# Mutating a nanobody against a Bosea DUF6894 protein

## The starting design

The starting design was a nanobody (VHH) of 112 residues, modelled against a DUF6894 domain-containing protein from Bosea. Every structure and outcome here was predicted by computation, and none was measured in an assay.

Target sequence: MPKYRFMTDDGDTLDLNPDWLDFPDDKAAIREAQRALADMARDSLPDGPHRVMRVVVEVVGGGVVYQASLEFNGEASSDMRAKANAGFAHGNGKLT

Starting nanobody: EVQLVESGGGLVQAGGSLRLSCVASGIIVSLHVLAWYRQPPGNERDWVATIRGEKLQYADSVKGRFTVSRDNAKNTLYLQMNSLEPEDTATYYCWDFTSLIWGQGTLVTVSS

The two are predicted to dock like this:
């Protein structure tokens, strides 16, 4: 069975030394990487404005065969209200 | 384009020291996640060390012997290797995890 490793960054913790794991082919390893990225997002998203989560898949003898990332951009309601009020406060010629 | 160019490899006796350099262009090294890997003959590339901002991580096999540093003015990453052992013999690569770009490698040979 081909061996793959999954290098990850959840925006806080970086793992560039993962163990090699057996998968039947690239397609199976890529599906696992996509699931890991989704799990990473579920477990790691903060109330903060921005986070990037990433996975890179390497196969023994073949190098990197896949990478994917998710980028989170969030804005709290207080910031949204501040933008709305600033836009109305200017009246003419300036928005947001 | 992103380029990483390693240098400083060579032949050294066990117990000796070498300093490797990785000169970057097309990126700002202080803003990227960079790593050193090594590929022993006939093997896969093994992780050696990582730098992200001011945070450093080392493989257990090199901890206390190898030191990563960065010169932002020269856009250069360094690997100081002390107390070298024959098992440290490998081609050493600089890797930018942010852009997925590898350098060409520099060969380190440690003789007994």
């Amino acid at each position: 069975m081909p061996k793959y490793r999954f290098m990850t960054d959840d925006g806080d913790t970086l793992d560039l030394n993962p163990d090699w794991l057996d998968f039947p082919d690239d397609k199976a390893a890529i599906r696992e990487a996509q699931r890991a990225l989704a799990d990473m997002a579920r477990d790691s998203l903060p109330d903060g404005p921005h986070r990037v989560m990433r996975v890179v898949v390497e196969v023994v003898g073949g190098g990197v065969v896949y990478q994917a990332s998710l980028e989170f951009n969030g804005e709290a309601s207080s910031d949204m209200r501040a933008k709305a009020n600033a836009g109305f406060a200017h009246g003419n010629g300036k928005l947001t | 384009e992103v380029q990483l160019v390693e240098s400083g490899g060579g032949l050294v006796q066990a117990g000796g020291s070498l300093r490797l350099s990785c000169v970057a262009s097309g990126i700002i090294v202080s803003l990227h996640v960079l790593a050193w890997y090594r590929q022993p003959p006939g093997n896969e590339r093994d992780w050696v060390a990582t730098i992200r901002g001011e945070k450093l991580q080392y493989a257990d096999s090199v901890k206390g012997r190898f030191t990563v540093s960065r010169d932002n003015a020269k856009n250069t990453l360094y690997l100081q290797m002390n107390s070298l052992e024959p098992e440290d013999t490998a081609t050493y690569y600089c890797w930018d995890f942010t852009s997925l770009i590898w350098g060409q490698g520099t060969l380190v040979t440690v003789s007994s």

Residues are numbered sequentially along each chain, not by an antibody scheme.

The nanobody lay across several strands and neighbouring loops of the target. Its Val33, Trp47, Thr50, Trp95 and Phe97 gathered around the target's Met7, Leu14 and Leu16, while Arg52 in CDR2 formed a salt bridge with target Asp9. CDR3 also reached the target's Arg54, Val56 and Gln67. The framework took part too: Tyr37 hydrogen-bonded to the backbone of target Leu16, the backbone of Arg45 bonded to target Arg5, and Glu44 rested against target Trp20 and Val60, close to the like charge of Glu58.

Each mutant was made from the current lead, the best design up to that point, and compared with it.

## A35F+K55R

The A35F+K55R mutant ranked far lower than the starting design and could not be placed reliably on the target. Ala35 in CDR1 had only grazed target Leu16, and Lys55 in CDR2 had grazed target Asp12. Since arginine keeps lysine's charge, crowding by the phenyl ring seemed the likelier cause, though neither mutation was tested alone.

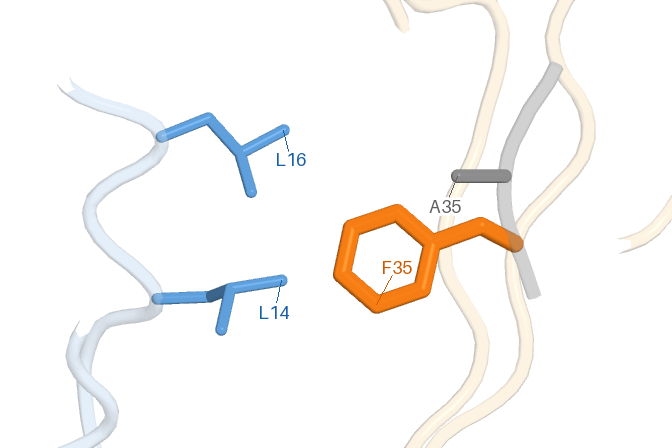
A35F beside target Leu14 and Leu16, with the old side chain gray, the new one orange and target residues blue. In every panel, a dashed line is a polar contact in that particular model; the description keeps to bonds found in a majority of the models.

## R52Y+T98S

R52Y+T98S was predicted to destabilize the complex severely, leaving no dependable binding mode. Arg52 had paired with target Asp9 and leaned on Leu14, and tyrosine has no charge to sustain that salt bridge. Thr98 in CDR3 had bonded to target Arg54 through its backbone, which serine could in principle also do, so suspicion fell mainly on position 52.

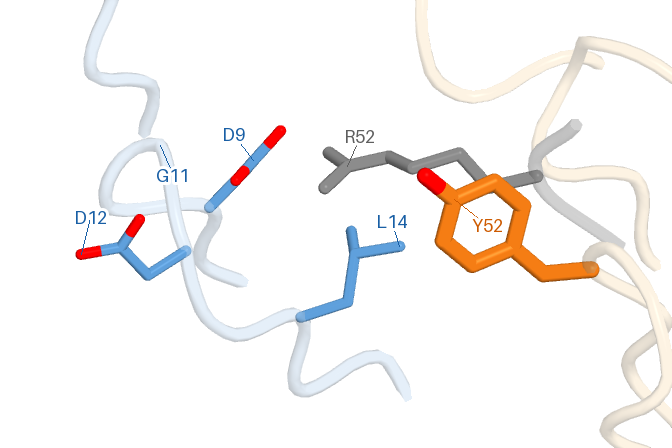
R52Y with target Asp9, Gly11, Asp12 and Leu14.

## F97M

On its own, F97M ranked lower, and its position on the target was uncertain. Phe97 in CDR3 had touched the target's Asp9, Leu14, Leu16, Arg54 and Val56, adding a backbone hydrogen bond to Arg54. Methionine is also hydrophobic but is slimmer and more flexible, and in these surroundings it apparently could not replace the ring.

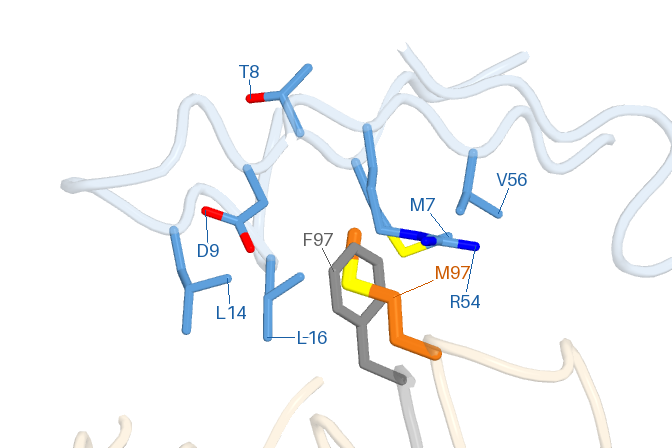
F97M among target Met7, Thr8, Asp9, Leu14, Leu16, Arg54 and Val56.

## A35Y+Q57I

The prediction for A35Y+Q57I was strongly damaging, and no trustworthy complex emerged. Ala35 had made only slight contact with target Leu16, as had Gln57 in CDR2 with target Leu14. This second setback involving an aromatic ring at 35 suggested limited room there, although the isoleucine may have contributed.

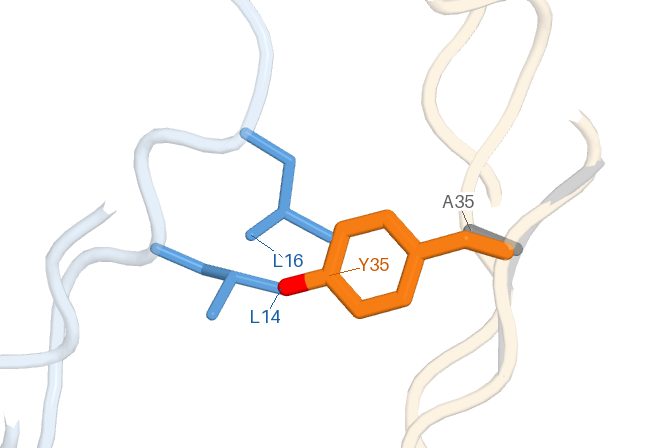
A35Y laid onto the earlier design's pose, near target Leu14 and Leu16.

## F97E+T98Y

With F97E+T98Y the nanobody ranked far lower and again had no well-defined placement. Glutamate brought a negative charge to where Phe97 had met two target leucines, a valine and the acidic Asp9, probably a poor setting for it. Tyrosine added bulk where Thr98 had bonded to target Arg54 through backbone alone. The starting design remained the current lead.

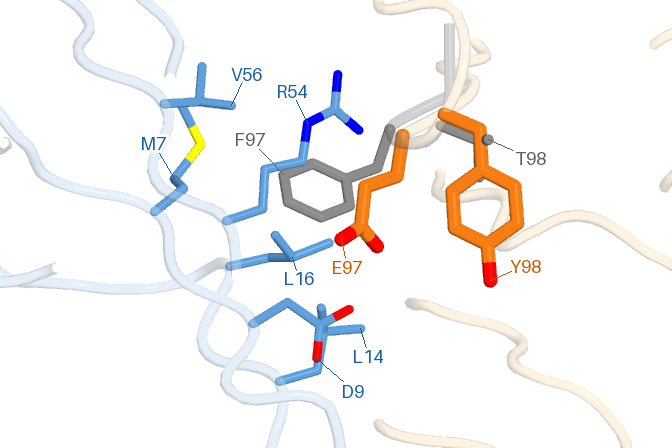
F97E+T98Y laid onto the earlier design's pose, with target Asp9, Leu14, Leu16, Arg54 and Val56 among the residues drawn.

## A35P+F97M+T98E

A35P+F97M+T98E ranked higher and became the current lead. Pro35 settled against target Leu16, which alanine had hardly reached. Met97 gained target Thr8 and kept Asp9, Leu16, Arg54 and Val56, but gave up Leu14 and the backbone bond to Arg54. Glu98 lay along target Arg54, its backbone now bonding to Gln67 instead, and the binder's Trp95 picked up target Val56.

F97M alone had ranked lower, so its effect was evidently offset or altered by the accompanying mutations. The gain could be assigned only to the three together.

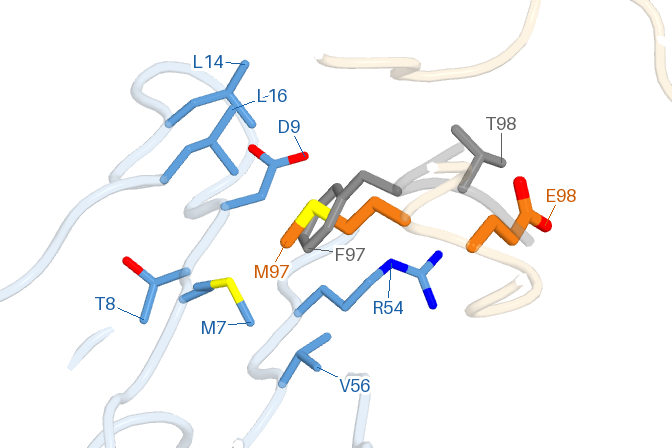
F97M and T98E with target Met7, Thr8, Asp9, Leu14, Leu16, Arg54 and Val56.

## L100S

L100S was predicted to stabilize the complex and was carried forward. Leu100 in CDR3 had rested on the target's Val56, Val64 and Gln67. Serine kept Val64 and hydrogen-bonded to Gln67, suggesting that a small hydroxyl side chain suited this partly polar spot.

Elsewhere, the binder's Glu44 no longer sat close to target Glu58, which may also have helped. The mutant advanced despite losing Met97's contact with target Arg54 and Glu98's backbone bond to target Gln67.

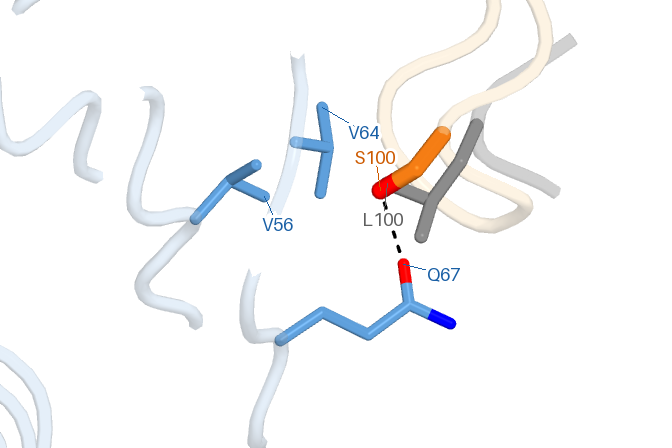
L100S beside target Val56, Val64 and Gln67.

## P35F+R52W+S99R

The triple mutant P35F+R52W+S99R fell far below the current lead, with no credible docked structure. It put a large ring where Pro35 had fitted against target Leu16 and removed the charge that paired Arg52 with target Asp9. Ser99 in CDR3 had merely brushed target Gln67, and arginine added length and charge there. Any of the three could have been responsible.

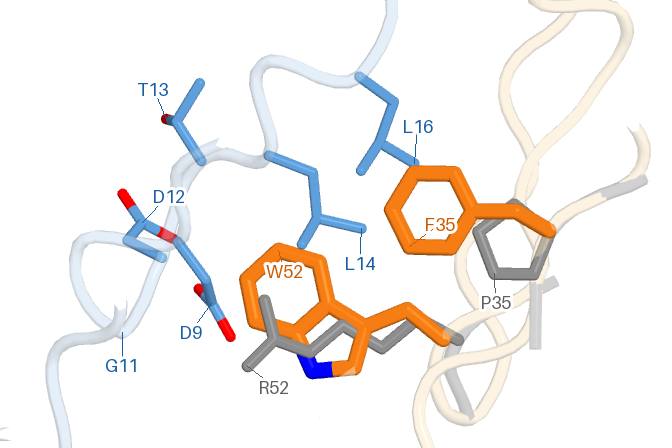
R52W and P35F laid onto the earlier design's pose, near target Asp9, Asp12, Leu14 and Leu16.

## V33Y+E98Y+S99K

V33Y+E98Y+S99K was predicted to be severely damaging, and the model could not settle on an interface. Val33 in CDR1 had sat against target Leu14, where tyrosine may have been too large. Replacing Glu98 removed a salt bridge that it made with target Arg54 in this lead, while Lys99 brought positive charge near target Gln67. Their separate effects were unresolved.

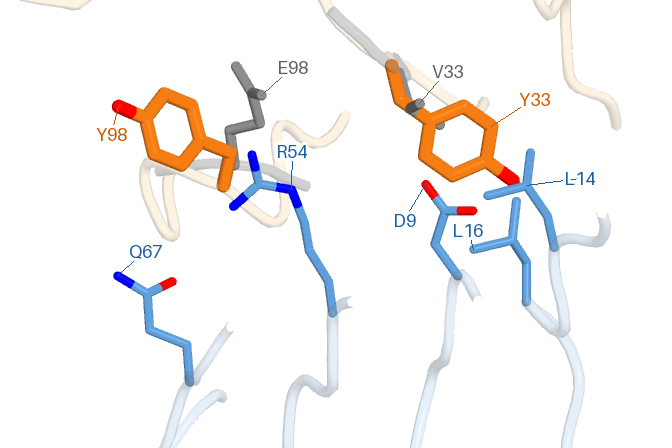
E98Y and V33Y laid onto the earlier design's pose, with target Asp9, Leu14, Leu16, Arg54 and Gln67.

## L31N+Q57N

L31N+Q57N ranked higher, and both mutations joined the current lead. Position 31 in CDR1 had no consistent contact with the target as either leucine or asparagine, and shortening Gln57 removed only a marginal touch on target Leu14. The contacts did not explain the improvement.

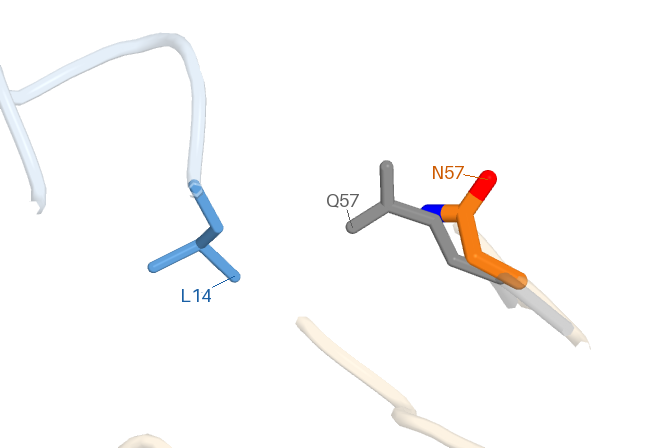
Q57N and target Leu14.

## T50V+S100T

The next lead came from T50V+S100T, which was predicted to be advantageous. Valine resembles threonine in shape but has a methyl in place of the hydroxyl, and at position 50 in CDR2 it reached target Leu14 as well as Leu16. Thr100 traded serine's hydrogen bond for contact with the target's Val56, Val64 and Gln67. Meanwhile Met97 regained target Arg54 and left Leu16.

Both mutations plausibly improved the nonpolar fit with little added bulk, but neither was isolated.

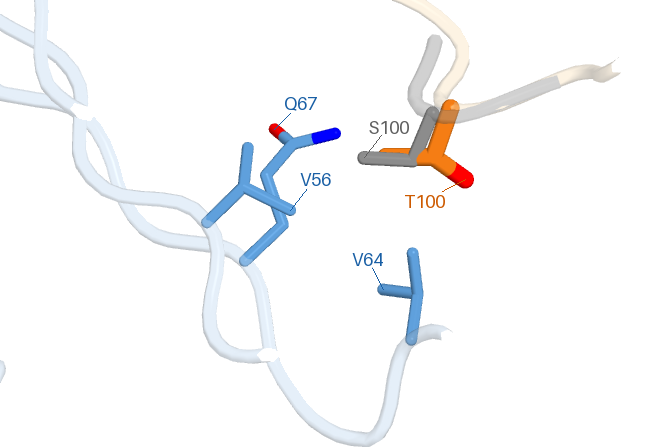
S100T against target Val56, Val64 and Gln67.

## M97S+E98W

M97S+E98W ranked far lower. Met97 had spanned the target's Thr8, Asp9, Arg54 and Val56, whereas serine offered only a backbone hydrogen bond to Arg54. Trp98 lay against target Val52 and Arg54, and its backbone bonded to Arg54 rather than Gln67. The new ring apparently could not make up for the hydrophobic side chain lost next door.

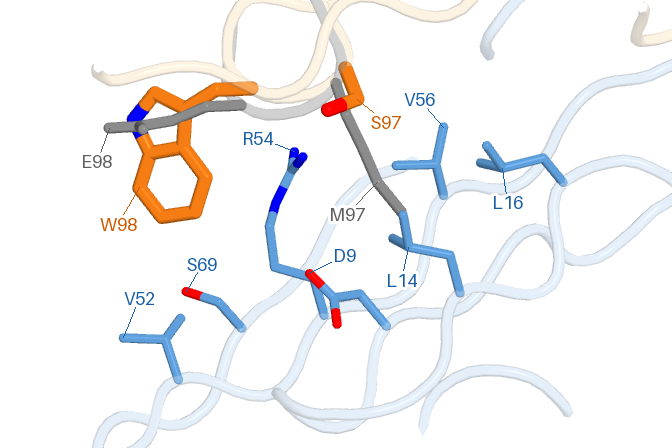
M97S+E98W with target Asp9, Val52, Arg54 and Val56 among the surrounding residues.

## E98D+T100L

A less stable complex was predicted for E98D+T100L. Asp98 formed a salt bridge with target Arg54 but lacked glutamate's packing against it and the backbone bond to Gln67. Leu100 kept target Val56 and Gln67 while missing Val64. The binder's Arg52 also came near the like-charged target Arg54, and Met97 exchanged target Asp9 for Leu16. The result agreed with the earlier preference for serine over leucine at 100, and showed that a new salt bridge does not guarantee a gain.

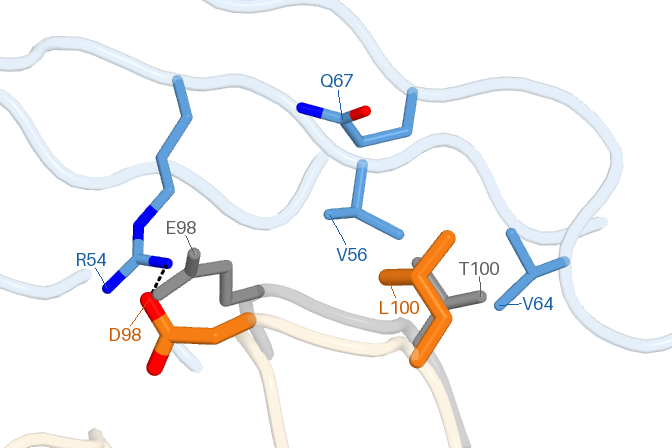
T100L and E98D with target Arg54, Val56, Val64 and Gln67.

## P35G

The single mutation P35G dropped the design far down the ranking and left its placement unresolved. Glycine removed the ring that had met target Leu16 and made the backbone more flexible. Either effect could explain the loss, but the position evidently mattered in its own right.

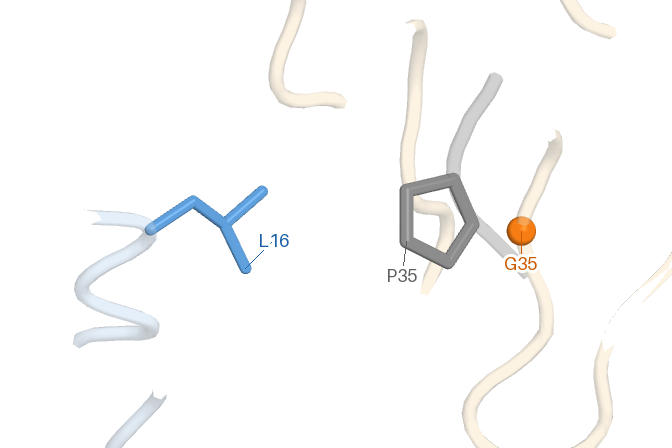
P35G next to target Leu16.

## P35L+R52K

P35L+R52K was predicted to destabilize the complex greatly. Leu35 touched target Met7 instead of Leu16. Lys52 kept the salt bridge with target Asp9, but lost Leu14 and approached the positive Arg54.

The wider interface shifted as well. The binder's Val33 left target Leu14, Glu44 left target Trp20, and Tyr37 swapped its bond to the Leu16 backbone for one to target Glu58. A new salt bridge between binder Asp46 and target Arg5 did not compensate. The larger leucine may have displaced the nanobody, though lysine could share the blame.

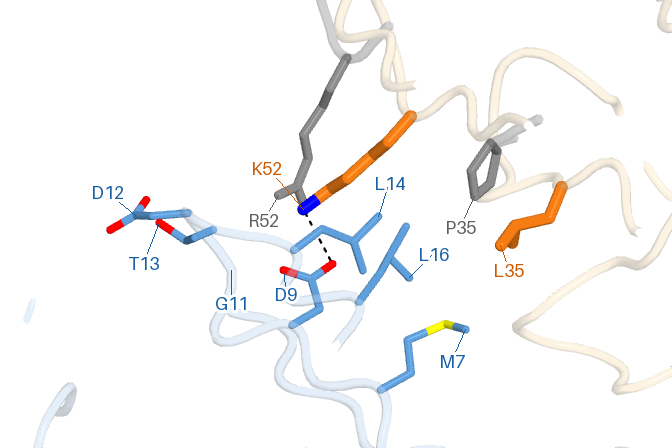
R52K and P35L near target Met7, Asp9, Leu14 and Leu16.

## V50L+S99G

The V50L+S99G mutant ranked well below the current lead, by a large margin. Although bigger than valine, Leu50 only skimmed target Leu14 and Leu16, which suggested a poorer match in shape. Gly99 lost serine's faint contact with target Gln67, and the backbone bond from Glu98 to that residue disappeared, perhaps because CDR3 had loosened.

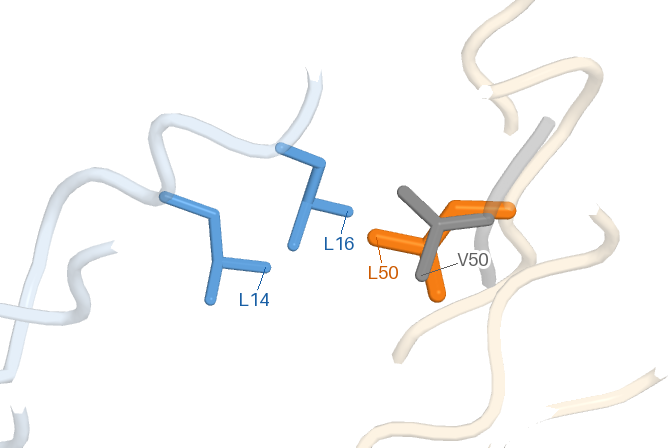
V50L beside target Leu14 and Leu16.

## E98S

E98S was predicted to be tolerated, ranking about level with the current lead, which was retained. Serine lost glutamate's contact with target Arg54 but preserved the backbone hydrogen bond to Gln67. This implied that the acidic side chain contributed little in this design, and that the backbone's position may have mattered more.

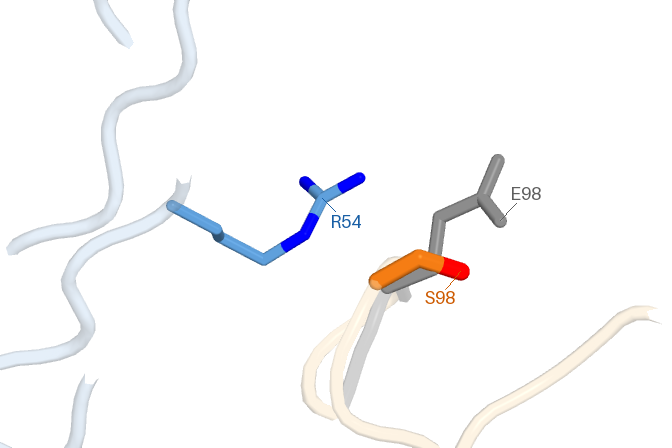
E98S and target Arg54.

## P35D+R52T+T100I

For P35D+R52T+T100I the ranking fell steeply, and no convincing arrangement on the target was found. Aspartate introduced charge where Pro35 had met the hydrophobic target Leu16, and threonine could not reproduce Arg52's salt bridge with target Asp9. Isoleucine also removed the hydroxyl of Thr100, which had sat against the target's Val56, Val64 and Gln67. Each was a plausible liability.

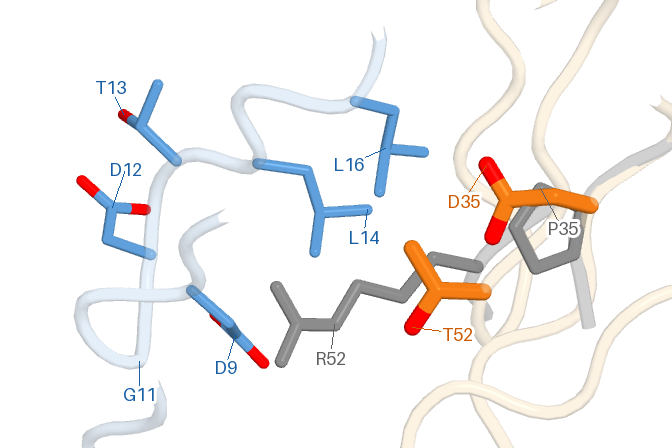
R52T and P35D laid onto the earlier design's pose, near target Asp9, Asp12, Leu14 and Leu16.

## The final design

The best design was the lead produced by T50V+S100T, which differed from the start by L31N+A35P+T50V+Q57N+F97M+T98E+L100T. It ranked far higher than the starting nanobody, and its interface was predicted with confidence.

Final nanobody: EVQLVESGGGLVQAGGSLRLSCVASGIIVSNHVLPWYRQPPGNERDWVAVIRGEKLNYADSVKGRFTVSRDNAKNTLYLQMNSLEPEDTATYYCWDMESTIWGQGTLVTVSS

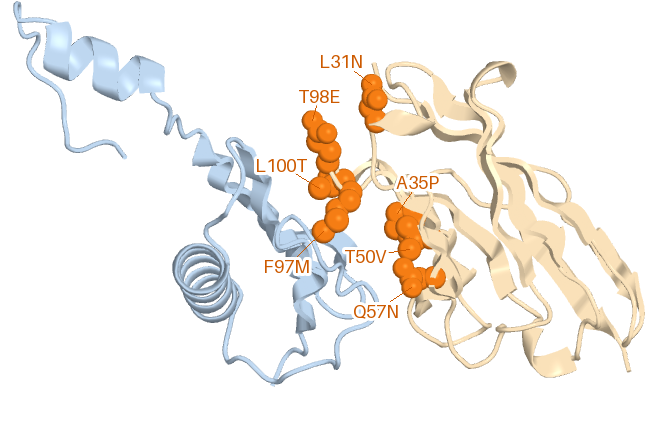
The final complex, with the target pale blue, the binder pale orange and the side chains that differ from the start as orange spheres.

## What this target wants from a binder

The predictions favored compact nonpolar side chains around the target's Leu14 and Leu16, supplied by binder Val33, Pro35 and Val50. At 35, glycine was damaging by itself, and aromatic residues, leucine and aspartate appeared only in much poorer mutants. Arginine was favored at 52, where it both paired with target Asp9 and touched Leu14. Every replacement, even lysine, ranked far lower, although always alongside other mutations.

On the target's strands, the predictions favored a sizeable hydrophobic residue at binder position 97: phenylalanine in the starting design, or methionine in the company of Pro35 and Glu98. Position 98 accepted glutamate or serine, both bonding through the backbone to target Gln67. Position 100 did best with serine or threonine beside target Val64 and Gln67. The binder's Tyr37, Glu44, Arg45, Trp47 and Trp95 completed the interface but were never varied.

The features to avoid, as far as these mostly combined mutations could show, were extra bulk at 33, 35 and 50, loss of arginine at 52, a small polar or acidic residue at 97, aromatic rings at 98, glycine or basic residues at 99, and larger aliphatic side chains at 100.